Minibinder design against a DUF4369 domain-containing protein

The starting design is a 63-residue, three-helix minibinder modelled against a DUF4369 domain-containing protein, where it lies across several β-strands and their adjoining loops. All structures here are predictions, and every outcome is computed from the modelled interface rather than measured.

Target sequence: MKFLCTILILCFAIPAFSQTGKLFKGTINNSKITLYLQGMDEGTHVDKILGGYKYDSQRQYILLNGYANNKGNIVLVEQASPNFSGVFLGAITGSQIKGKWLSADQTKNYPFQLQVIKATQSQKELFDKAIIKKANEFSGY

Starting design: MSSLEKLLELLAEIFQTDAENDEEYDKAFEEFLEEFSKASREERAEFIRKLLEVLKKVAEEEQ

Co-folded model of the target and the binder:
């Protein structure tokens, strides 16, 4: 218990701005992407991550599931197709995530880098909607 | 040890390495990438499935 008396009223007056999602801009190899992750920084040994990303030149969203640990490691698995799945293996350093994107067909290994950006409410809503839509499509296969 | 078992072991080593310790992290990651490149497509797909399963169990045990 951290702040017994002072927090009681103000905490309920402020909308929950907890770590509901973080928006990133970056690249896989030379292709620009926008990526959105929920569940980071929850203070556990291993955080369960849900999210999505898209190539900036494309409209389709790719669903991500993964985990991050308290040592700065993150793994994100694509659920774009039953026959094809990519994996992000990365290191979190401050506001950045860097590492390698690995194709499930074993032929590609590209660097990726991501930088946290300030998300508008509109951007968050677009990603939240896309994640739900994609999750529903996978449950129908 | 099979390629799948080795991949899971190498990934566990990466996850136990402090990502800010560049030398140890880079070495562990290079070993993983080398083994990953040797694995068959089927082994890589199975690795991805098992990876998510293992991480889910670790997260549940932490909770």
């Amino acid at each position: 218990m951290k702040f017994l008396c002072t927090i009681l009223i103000l905490c309920f007056a402020i909308p929950a701005f907890s770590q509901t999602g973080k928006l990133f801009k970056g690249t896989i190899n030379n292709s620009k992407i926008t990526l959105y992750l929920q569940g980071m920084d929850e203070g556990t040994h291993v955080d369960k991550i849900l999210g999505g990303y898209k190539y900036d030149s494309q409209r389709q969203y790719i669903l991500l599931n993964g985990y991050a640990n308290n040592k700065g490691n993150i793994v994100l698995v694509e659920q774009a197709s039953p026959n094809f799945s990519g994996v992000f293996l990365g290191a979190i350093t401050g506001s950045q995530i860097k590492g390698k994107w690995l194709s499930a067909d074993q032929t590609k290994n590209y660097p990726f880098q991501l930088q946290v950006i300030k998300a508008t409410q509109s951007q968050k809503e677009l990603f939240d909607k896309a994640i739900i839509k994609k999750a529903n499509e996978f449950s129908g296969y | 040890m099979s390629s799948l078992e080795k991949l899971l072991e190498l990934l566990a080593e990466i996850f136990q390495t402090d990502a800010e310790n560049d030398e140890e992290y880079d070495k562990a990651f290079e070993e993983f990438l080398e083994e990953f490149s040797k694995a068959s497509r089927e082994e890589r797909a199975e690795f991805i499935r098992k990876l998510l399963e293992v991480l889910k169990k670790v997260a549940e045990e932490e909770q």

In helix 1 of the binder, L11 rests on target L89 and F15 sits against target N69, N73 and V75. The stretch from F15 into the following loop makes hydrogen bonds involving target N69, K71 and N73. Helix 2 lays Y25, F29, F32, L33 and F36 over target A91, L89, K100 and L102. Helix 3 runs from target D105 and Q106, met by binder R41 and R44, to target Y67 and V46, met by binder L55 and A59.

Each mutant is built on and compared with the baseline, meaning the best design up to that point. Edits always refer to binder residues.

1. R44Q/I48W/L55S changes three positions along helix 3. R44 hydrogen-bonds to the backbone of target Q106, I48 contacts target V87 and A104, and L55 leans on target Y67. The mutant ranks lower than the baseline. The prediction finds no reliable placement for it, so its contacts cannot be read. A shorter polar side chain at 44, a bulky ring at 48 and the loss of a hydrophobic group at 55 could each contribute.

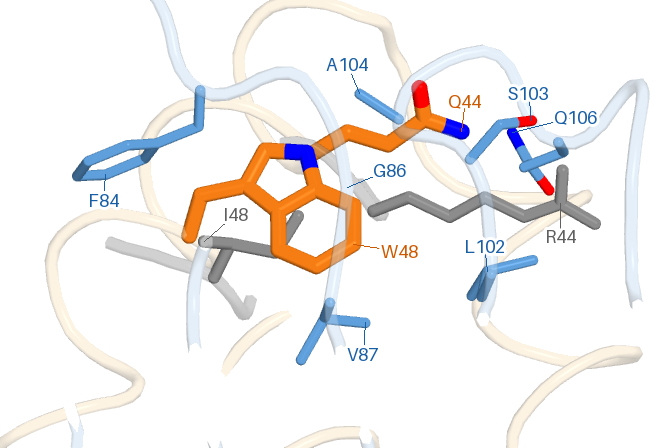
I48W and R44Q near target V87, L102, A104 and Q106, with old side chains in gray, new ones in orange and target residues in blue. Each close-up shows one of several predicted models, with close polar atoms joined by dashes; a bond that most other predictions lack is treated as absent in the text.

2. F15Q puts an amide in place of the helix 1 ring that lies against target N69, N73 and V75, at a position whose backbone also hydrogen-bonds to N69. Predicted binding is worse, and the binder has no dependable pose. Glutamine might seem a good partner for two asparagines, but the site probably favors a broad, flat side chain that also covers the nonpolar V75.

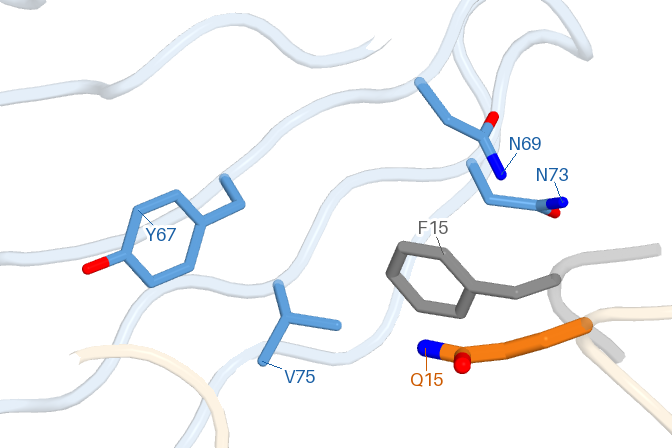
F15Q beside target Y67, N69, N73 and V75.

3. Q63W adds a large aromatic group at the binder's C-terminus, where the glutamine has no consistent contact with the target. This mutant is expected to be a weaker binder, and its position on the target is uncertain. The contacts offer no explanation, since Q63 has none to lose.

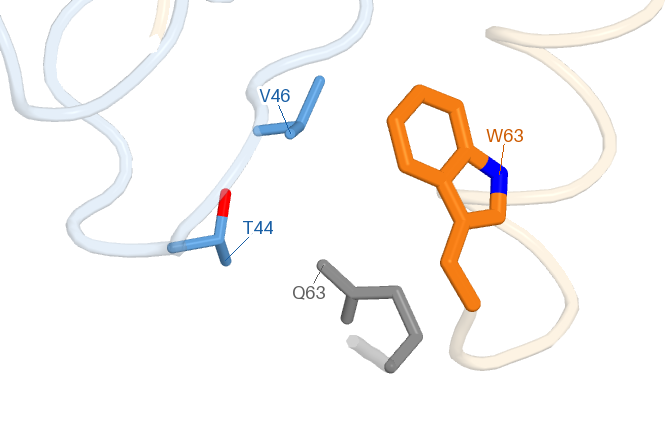
Q63W near target T44 and V46, with the mutant superimposed on the baseline's pose.

4. D18W lies in the loop after helix 1, where the aspartate only grazes target K71. It ranks lower, with no trustworthy docking arrangement. So slight a contact hardly accounts for this. One possibility is that the bulky indole disturbs the loop, whose neighboring residues hydrogen-bond to target K71 and N73.

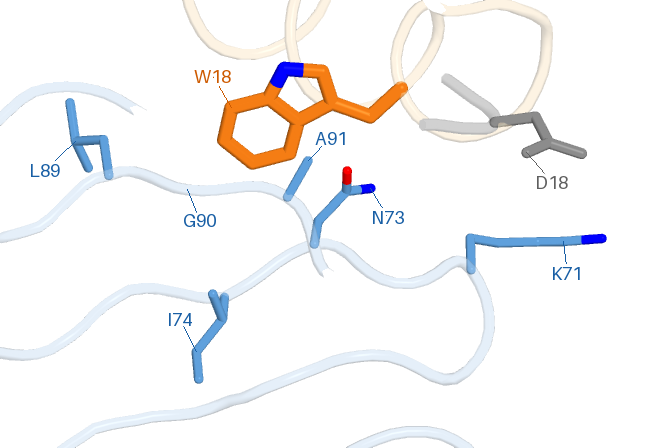
D18W with target K71, N73, I74, L89, G90 and A91.

5. L55W enlarges the helix 3 side chain that rests on target Y67. The mutant is predicted to bind worse and does not settle into a clear pose. Tryptophan can stack with tyrosine, but only given room and a suitable angle, and the space between this helix and the target's strands may fit leucine more closely.

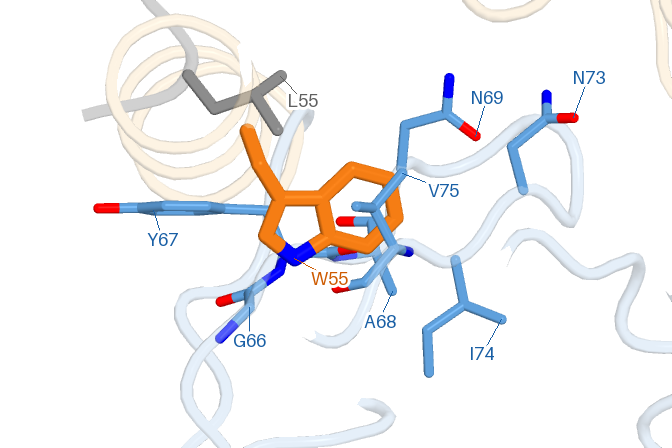
L55W near target Y67, N69, N73 and V75, with the mutant overlaid on the baseline's pose.

6. F15L keeps a hydrophobic side chain against target N69, N73 and V75 but removes the ring. A weaker binder is expected, and the placement is again unreliable. Together with F15Q, this suggests that being nonpolar is not enough at position 15, and that the size and flat shape of phenylalanine matter.

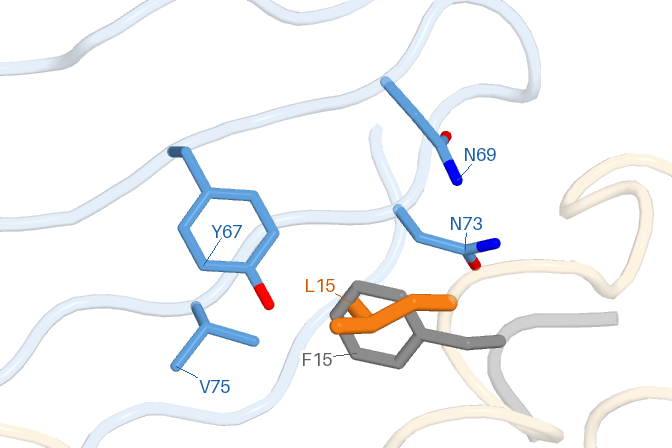
F15L among target Y67, N69, N73 and V75.

7. Y25E swaps the helix 2 tyrosine that covers target A91 for an acidic residue. It ranks below the baseline, and no pose is well supported. A methyl group such as that of A91 offers nothing to a carboxylate, so the likely cost is the loss of a nonpolar contact with no charge pairing in return.

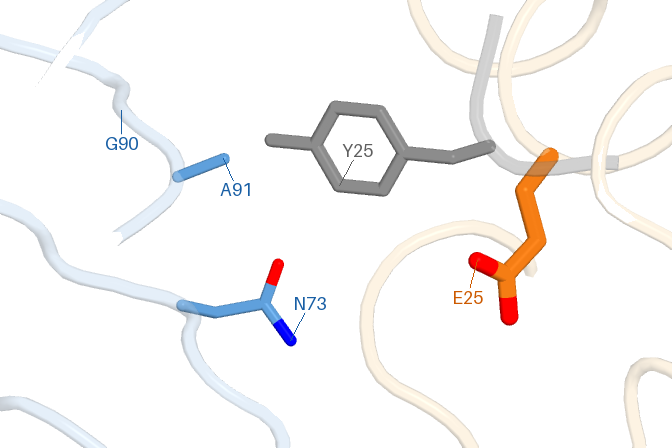
Y25E near target N73, G90 and A91, with the mutant placed on the baseline's pose.

8. L55T sets a small, partly polar side chain where leucine meets target Y67. The mutant is predicted to bind worse, and its orientation is unresolved. Threonine has less reach, and its branching next to the backbone suits a helix less well. With both a larger and a smaller residue ranking lower, the position appears to favor leucine's particular dimensions.

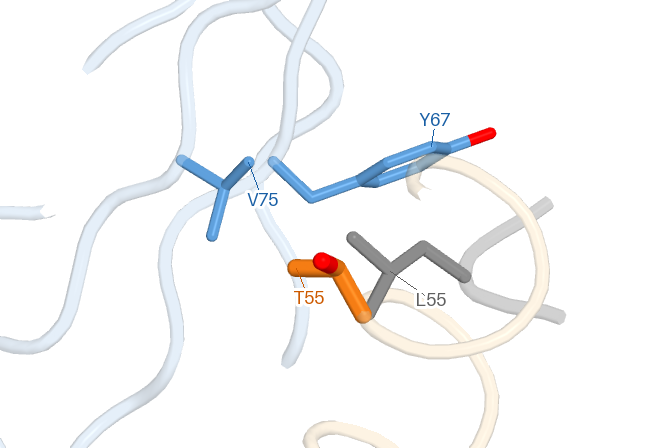
L55T opposite target Y67 and V75.

9. I14L moves one methyl branch in a helix 1 residue that only brushes target N73. The mutant ranks far higher and becomes the baseline. L14 has no more contact with N73 than isoleucine does, and the differences appear in helix 3 instead. Binder L51 gains target V87, binder L52 gains target Y67, and binder R44 adds a hydrogen bond to the backbone of target A104 while giving up its packing against Q106. The effect is therefore probably indirect: leucine favors helices more than isoleucine does and may help the bundle sit better on the target.

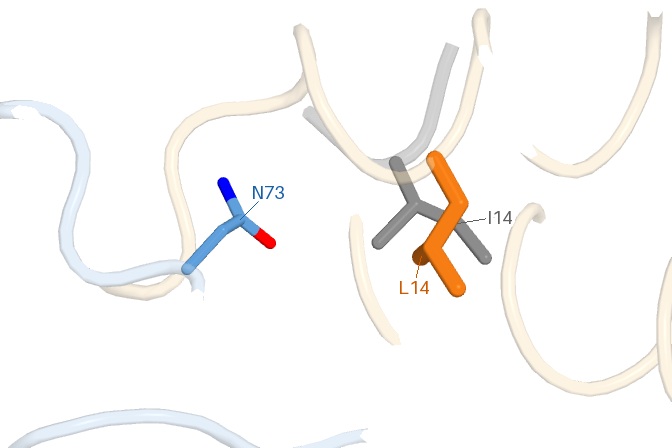
I14L next to target N73.

10. R41V/L55A/E62F spans helix 3. R41 lies against target D105, L55 now contacts both target Y67 and V75, and E62 is at the fringe of target V46 and K71. The result is expected to be a much weaker binder, with no credible pose. Shrinking L55 is a plausible cause, in line with L55T. However, the mutant also removes a positive charge near target D105 and a negative one near target K71, so the causes cannot be separated.

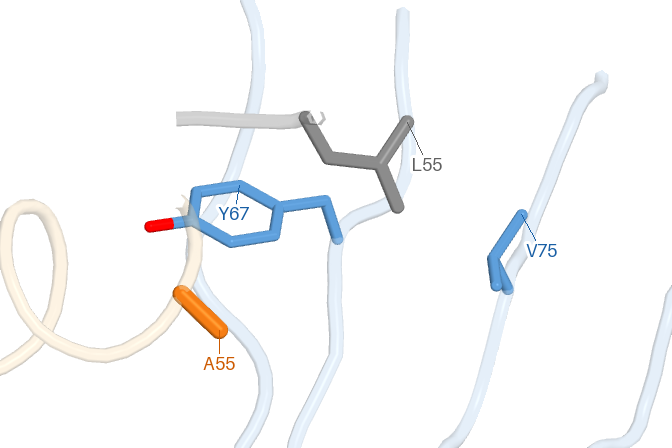
L55A near target Y67 and V75, with the mutant superimposed on the baseline's pose.

11. I48V trims one carbon from a helix 3 residue that contacts target S85, G86, V87 and A104. It is predicted to bind better and is carried forward. V48 keeps V87 and exchanges the others for target P82. Binder A45 and R49 also reach P82, and binder K56 meets target Y67, while R44 loses its hydrogen bond to target Q106 and its contact with T107. The smaller side chain seems to let helix 3 settle toward the P82 loop, where proline offers a compact nonpolar surface.

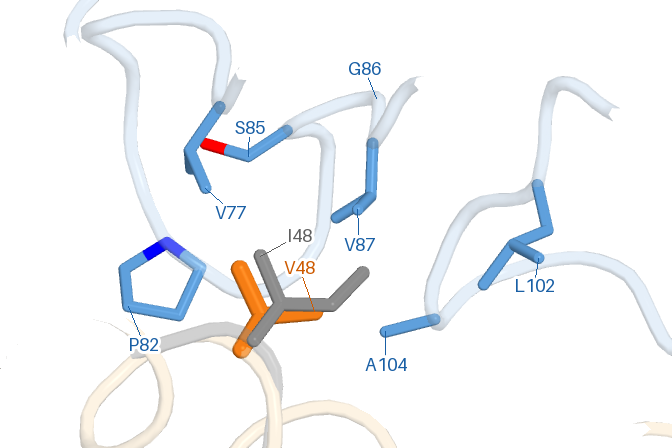
I48V surrounded by target V77, P82, S85, G86, V87, L102 and A104.

12. L11W/F15M/R44A alters helices 1 and 3. L11 rests on target L89, F15 fills a site formed by target V46, Y67, A68, N69, N73 and V75, and R44 hydrogen-bonds to the backbone of target A104. The mutant ranks far lower, and the model cannot place it with any certainty. Losing the ring at 15 fits the earlier results there, although crowding by W11 and the missing arginine could also be responsible.

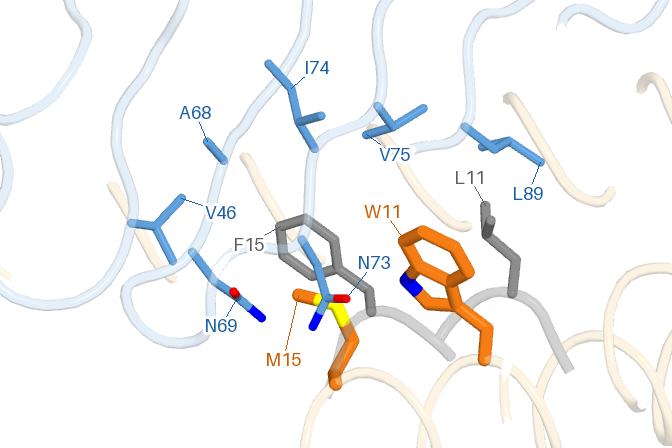
F15M and L11W with target V46, N69, N73, V75 and L89.

13. F32I replaces the helix 2 ring that lies on target L89 with a shorter, branched side chain. Predicted binding is worse. I32 makes no lasting contact with the target. Binder L14 moves onto L89, and binder F29 gains target L102 and N109, but binder Y25, F36 and R44 lose their interactions with target A91, S103 and A104, respectively. Phenylalanine probably supplies the reach needed to meet L89 without shifting the rest of the interface.

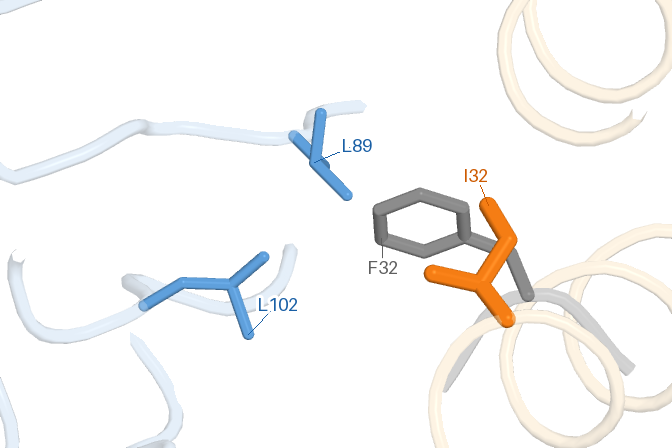
F32I facing target L89 and L102.

14. L14I/Q16N/R49N restores isoleucine at 14, on the margin of target N73, and shortens two other side chains. Q16 makes a backbone hydrogen bond with target K71, and R49 lies on target P82. This mutant is predicted to bind much worse. I14 still only skims N73 and N16 keeps the K71 bond, but N49 hardly reaches P82. Binder Y25 loses target A91 and binder A59 loses target Y67, while binder L52 gains target G66. Undoing I14L is a likely contributor, given its large effect alone, and the weakened P82 contact may add to it.

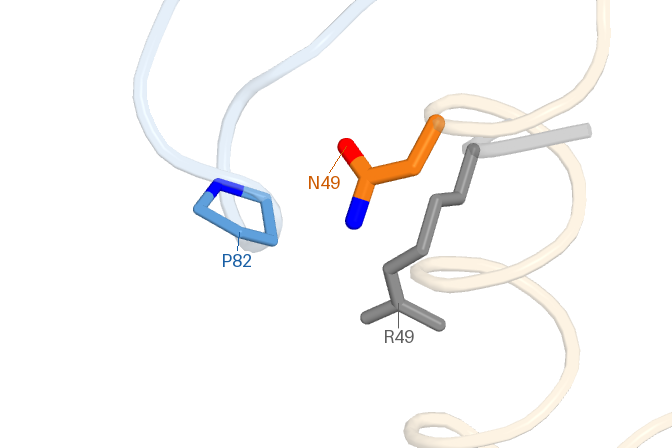
R49N beside target P82.

15. D18P/F29E/S37G combines a loop edit with two in helix 2. D18 and S37 make only glancing contact with target K71 and T107, respectively, while F29 lies against target L89 and K100. The mutant is expected to be a stronger binder and takes over as the baseline, with all three edits. P18 and G37 remain peripheral, while E29 forms a salt bridge with K100. That charge pair is the most visible change, and it may outweigh the lost L89 contact because binder F32 still covers that leucine. Proline could also stiffen the loop, and no mutant isolates any of the three.

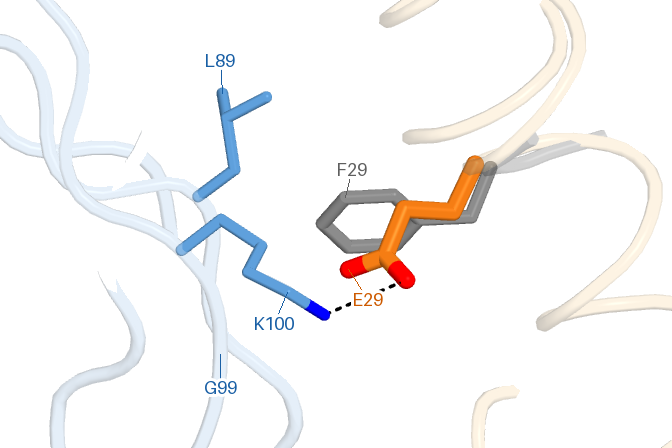
F29E with target L89, G99 and K100.

16. Q16M puts a nonpolar side chain at the end of helix 1, where Q16 has its backbone hydrogen bond with target K71. It ranks about level with the baseline, which is retained. M16 only grazes K71, and binder F15 loses its contact with target A68. Neither interaction appears decisive, perhaps because the neighboring hydrogen bonds still hold the loop.

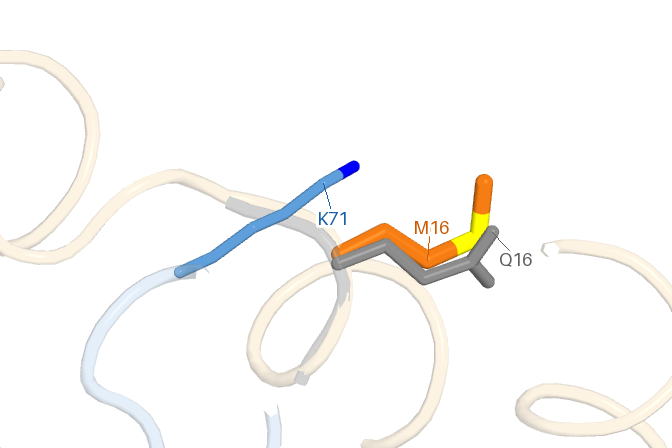
Q16M next to target K71.

17. E30S/F36Y/L55I edits helices 2 and 3. E30 has no regular target contact, F36 rests on target L102 and S103, and L55 on target Y67 and V75. The mutant ranks lower. S30 stays clear of the target, Y36 keeps L102 and hydrogen-bonds to the S103 backbone, and I55 trades V75 for target N65 and G66. Binder F32 gains target L102 and binder R44 gains target D105 and Q106. Meanwhile, binder A45 and R49 leave target N83 and P82, and binder Y25 loses a hydrogen bond to the backbone of target G90. A shift of helix 3 may outweigh the new hydrogen bonds, though it cannot be assigned to one edit.

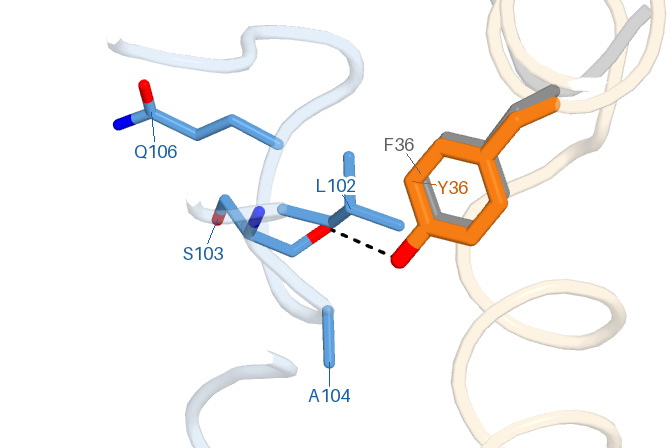
F36Y near target L102, S103, A104 and Q106.

18. A19M/R44I/A59L introduces three sizeable hydrophobic side chains. A19 makes a backbone-to-backbone hydrogen bond with target K71 and tucks against G72 and A91, R44 bonds to the backbone of target A104, and A59 touches target V46. A far weaker binder is expected. It adopts a different pose, with M19 off the target, I44 on target N73 and L59 on target P82. The original arrangement may lack room for larger residues at 19 and 59, and isoleucine cannot replace arginine's side-chain hydrogen bond. Any of these could drive the move.

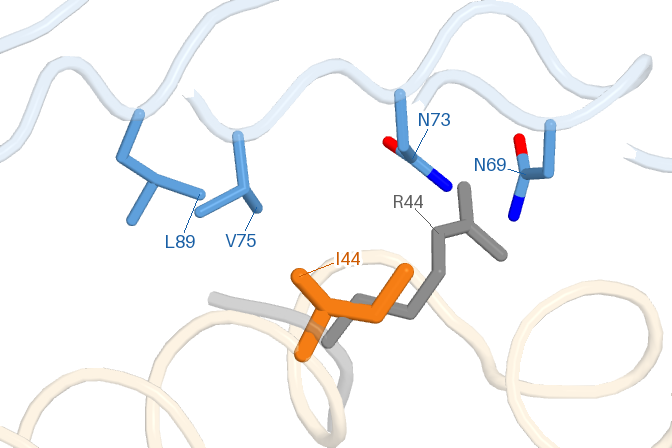
R44I near target N69, N73, V75 and L89, with the baseline binder superimposed on the mutant's pose.

19. E20S removes a charge from a loop residue that has no persistent contact with the target. Predicted binding is essentially unchanged, and the baseline stays. S20 just brushes target K71, which is consistent with a position at the edge of the interface that contributes little.

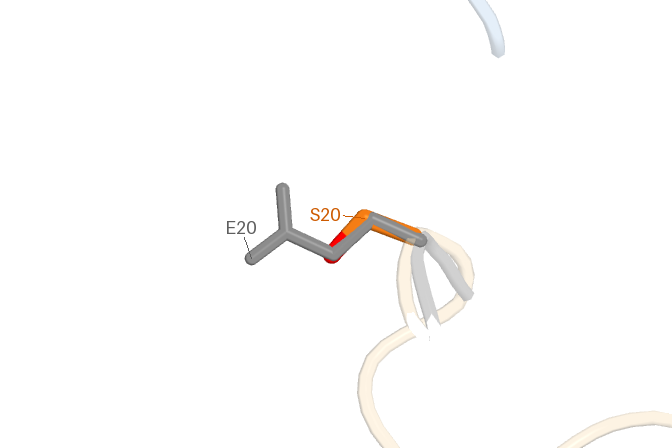
E20S, with no target residue close enough to be drawn.

The best design overall is mutant 15, which carries I14L/D18P/F29E/S37G/I48V. It ranks far higher than the starting design, and its interface is predicted with confidence.

Final design: MSSLEKLLELLAELFQTPAENDEEYDKAEEEFLEEFGKASREERAEFVRKLLEVLKKVAEEEQ

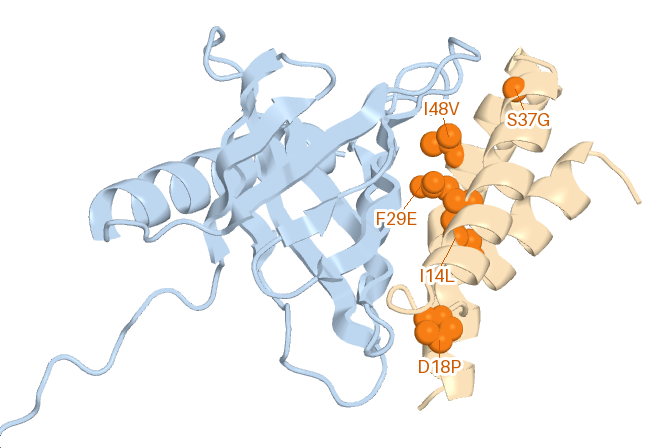
The final complex, with the target in pale blue, the binder in pale orange and the side chains that differ from the start as orange spheres.

Against this target, the predictions favor a closely fitted, mostly nonpolar face with polar contacts around its edge. The best-supported binder positions are F15, whose ring covers the site around target N69, N73 and V75; Y25 over target G90 and A91; F32 on target L89; and L55 on target Y67 and V75. Leucine is favored over isoleucine at 14, apparently for indirect reasons, and valine over isoleucine at 48, beside target P82 and V87. Binder L51 and L52 extend this face across target V77, and F36 covers target L102.

At the edge, the favored design keeps the backbone hydrogen bonds from binder residues 15 to 19 to target N69, K71 and N73. It also has an arginine at 44 reaching the backbone of target A104, a glutamate at 29 paired with target K100, and alanines at 19 and 59, although these choices were varied only alongside other edits. Binder positions 16 and 20 tolerate the substitutions tried. The predictions disfavor removing the rings at 15, 25 or 32, making L55 larger or smaller, and adding bulk in the hope of more contact, since every mutant with a new tryptophan ranks lower.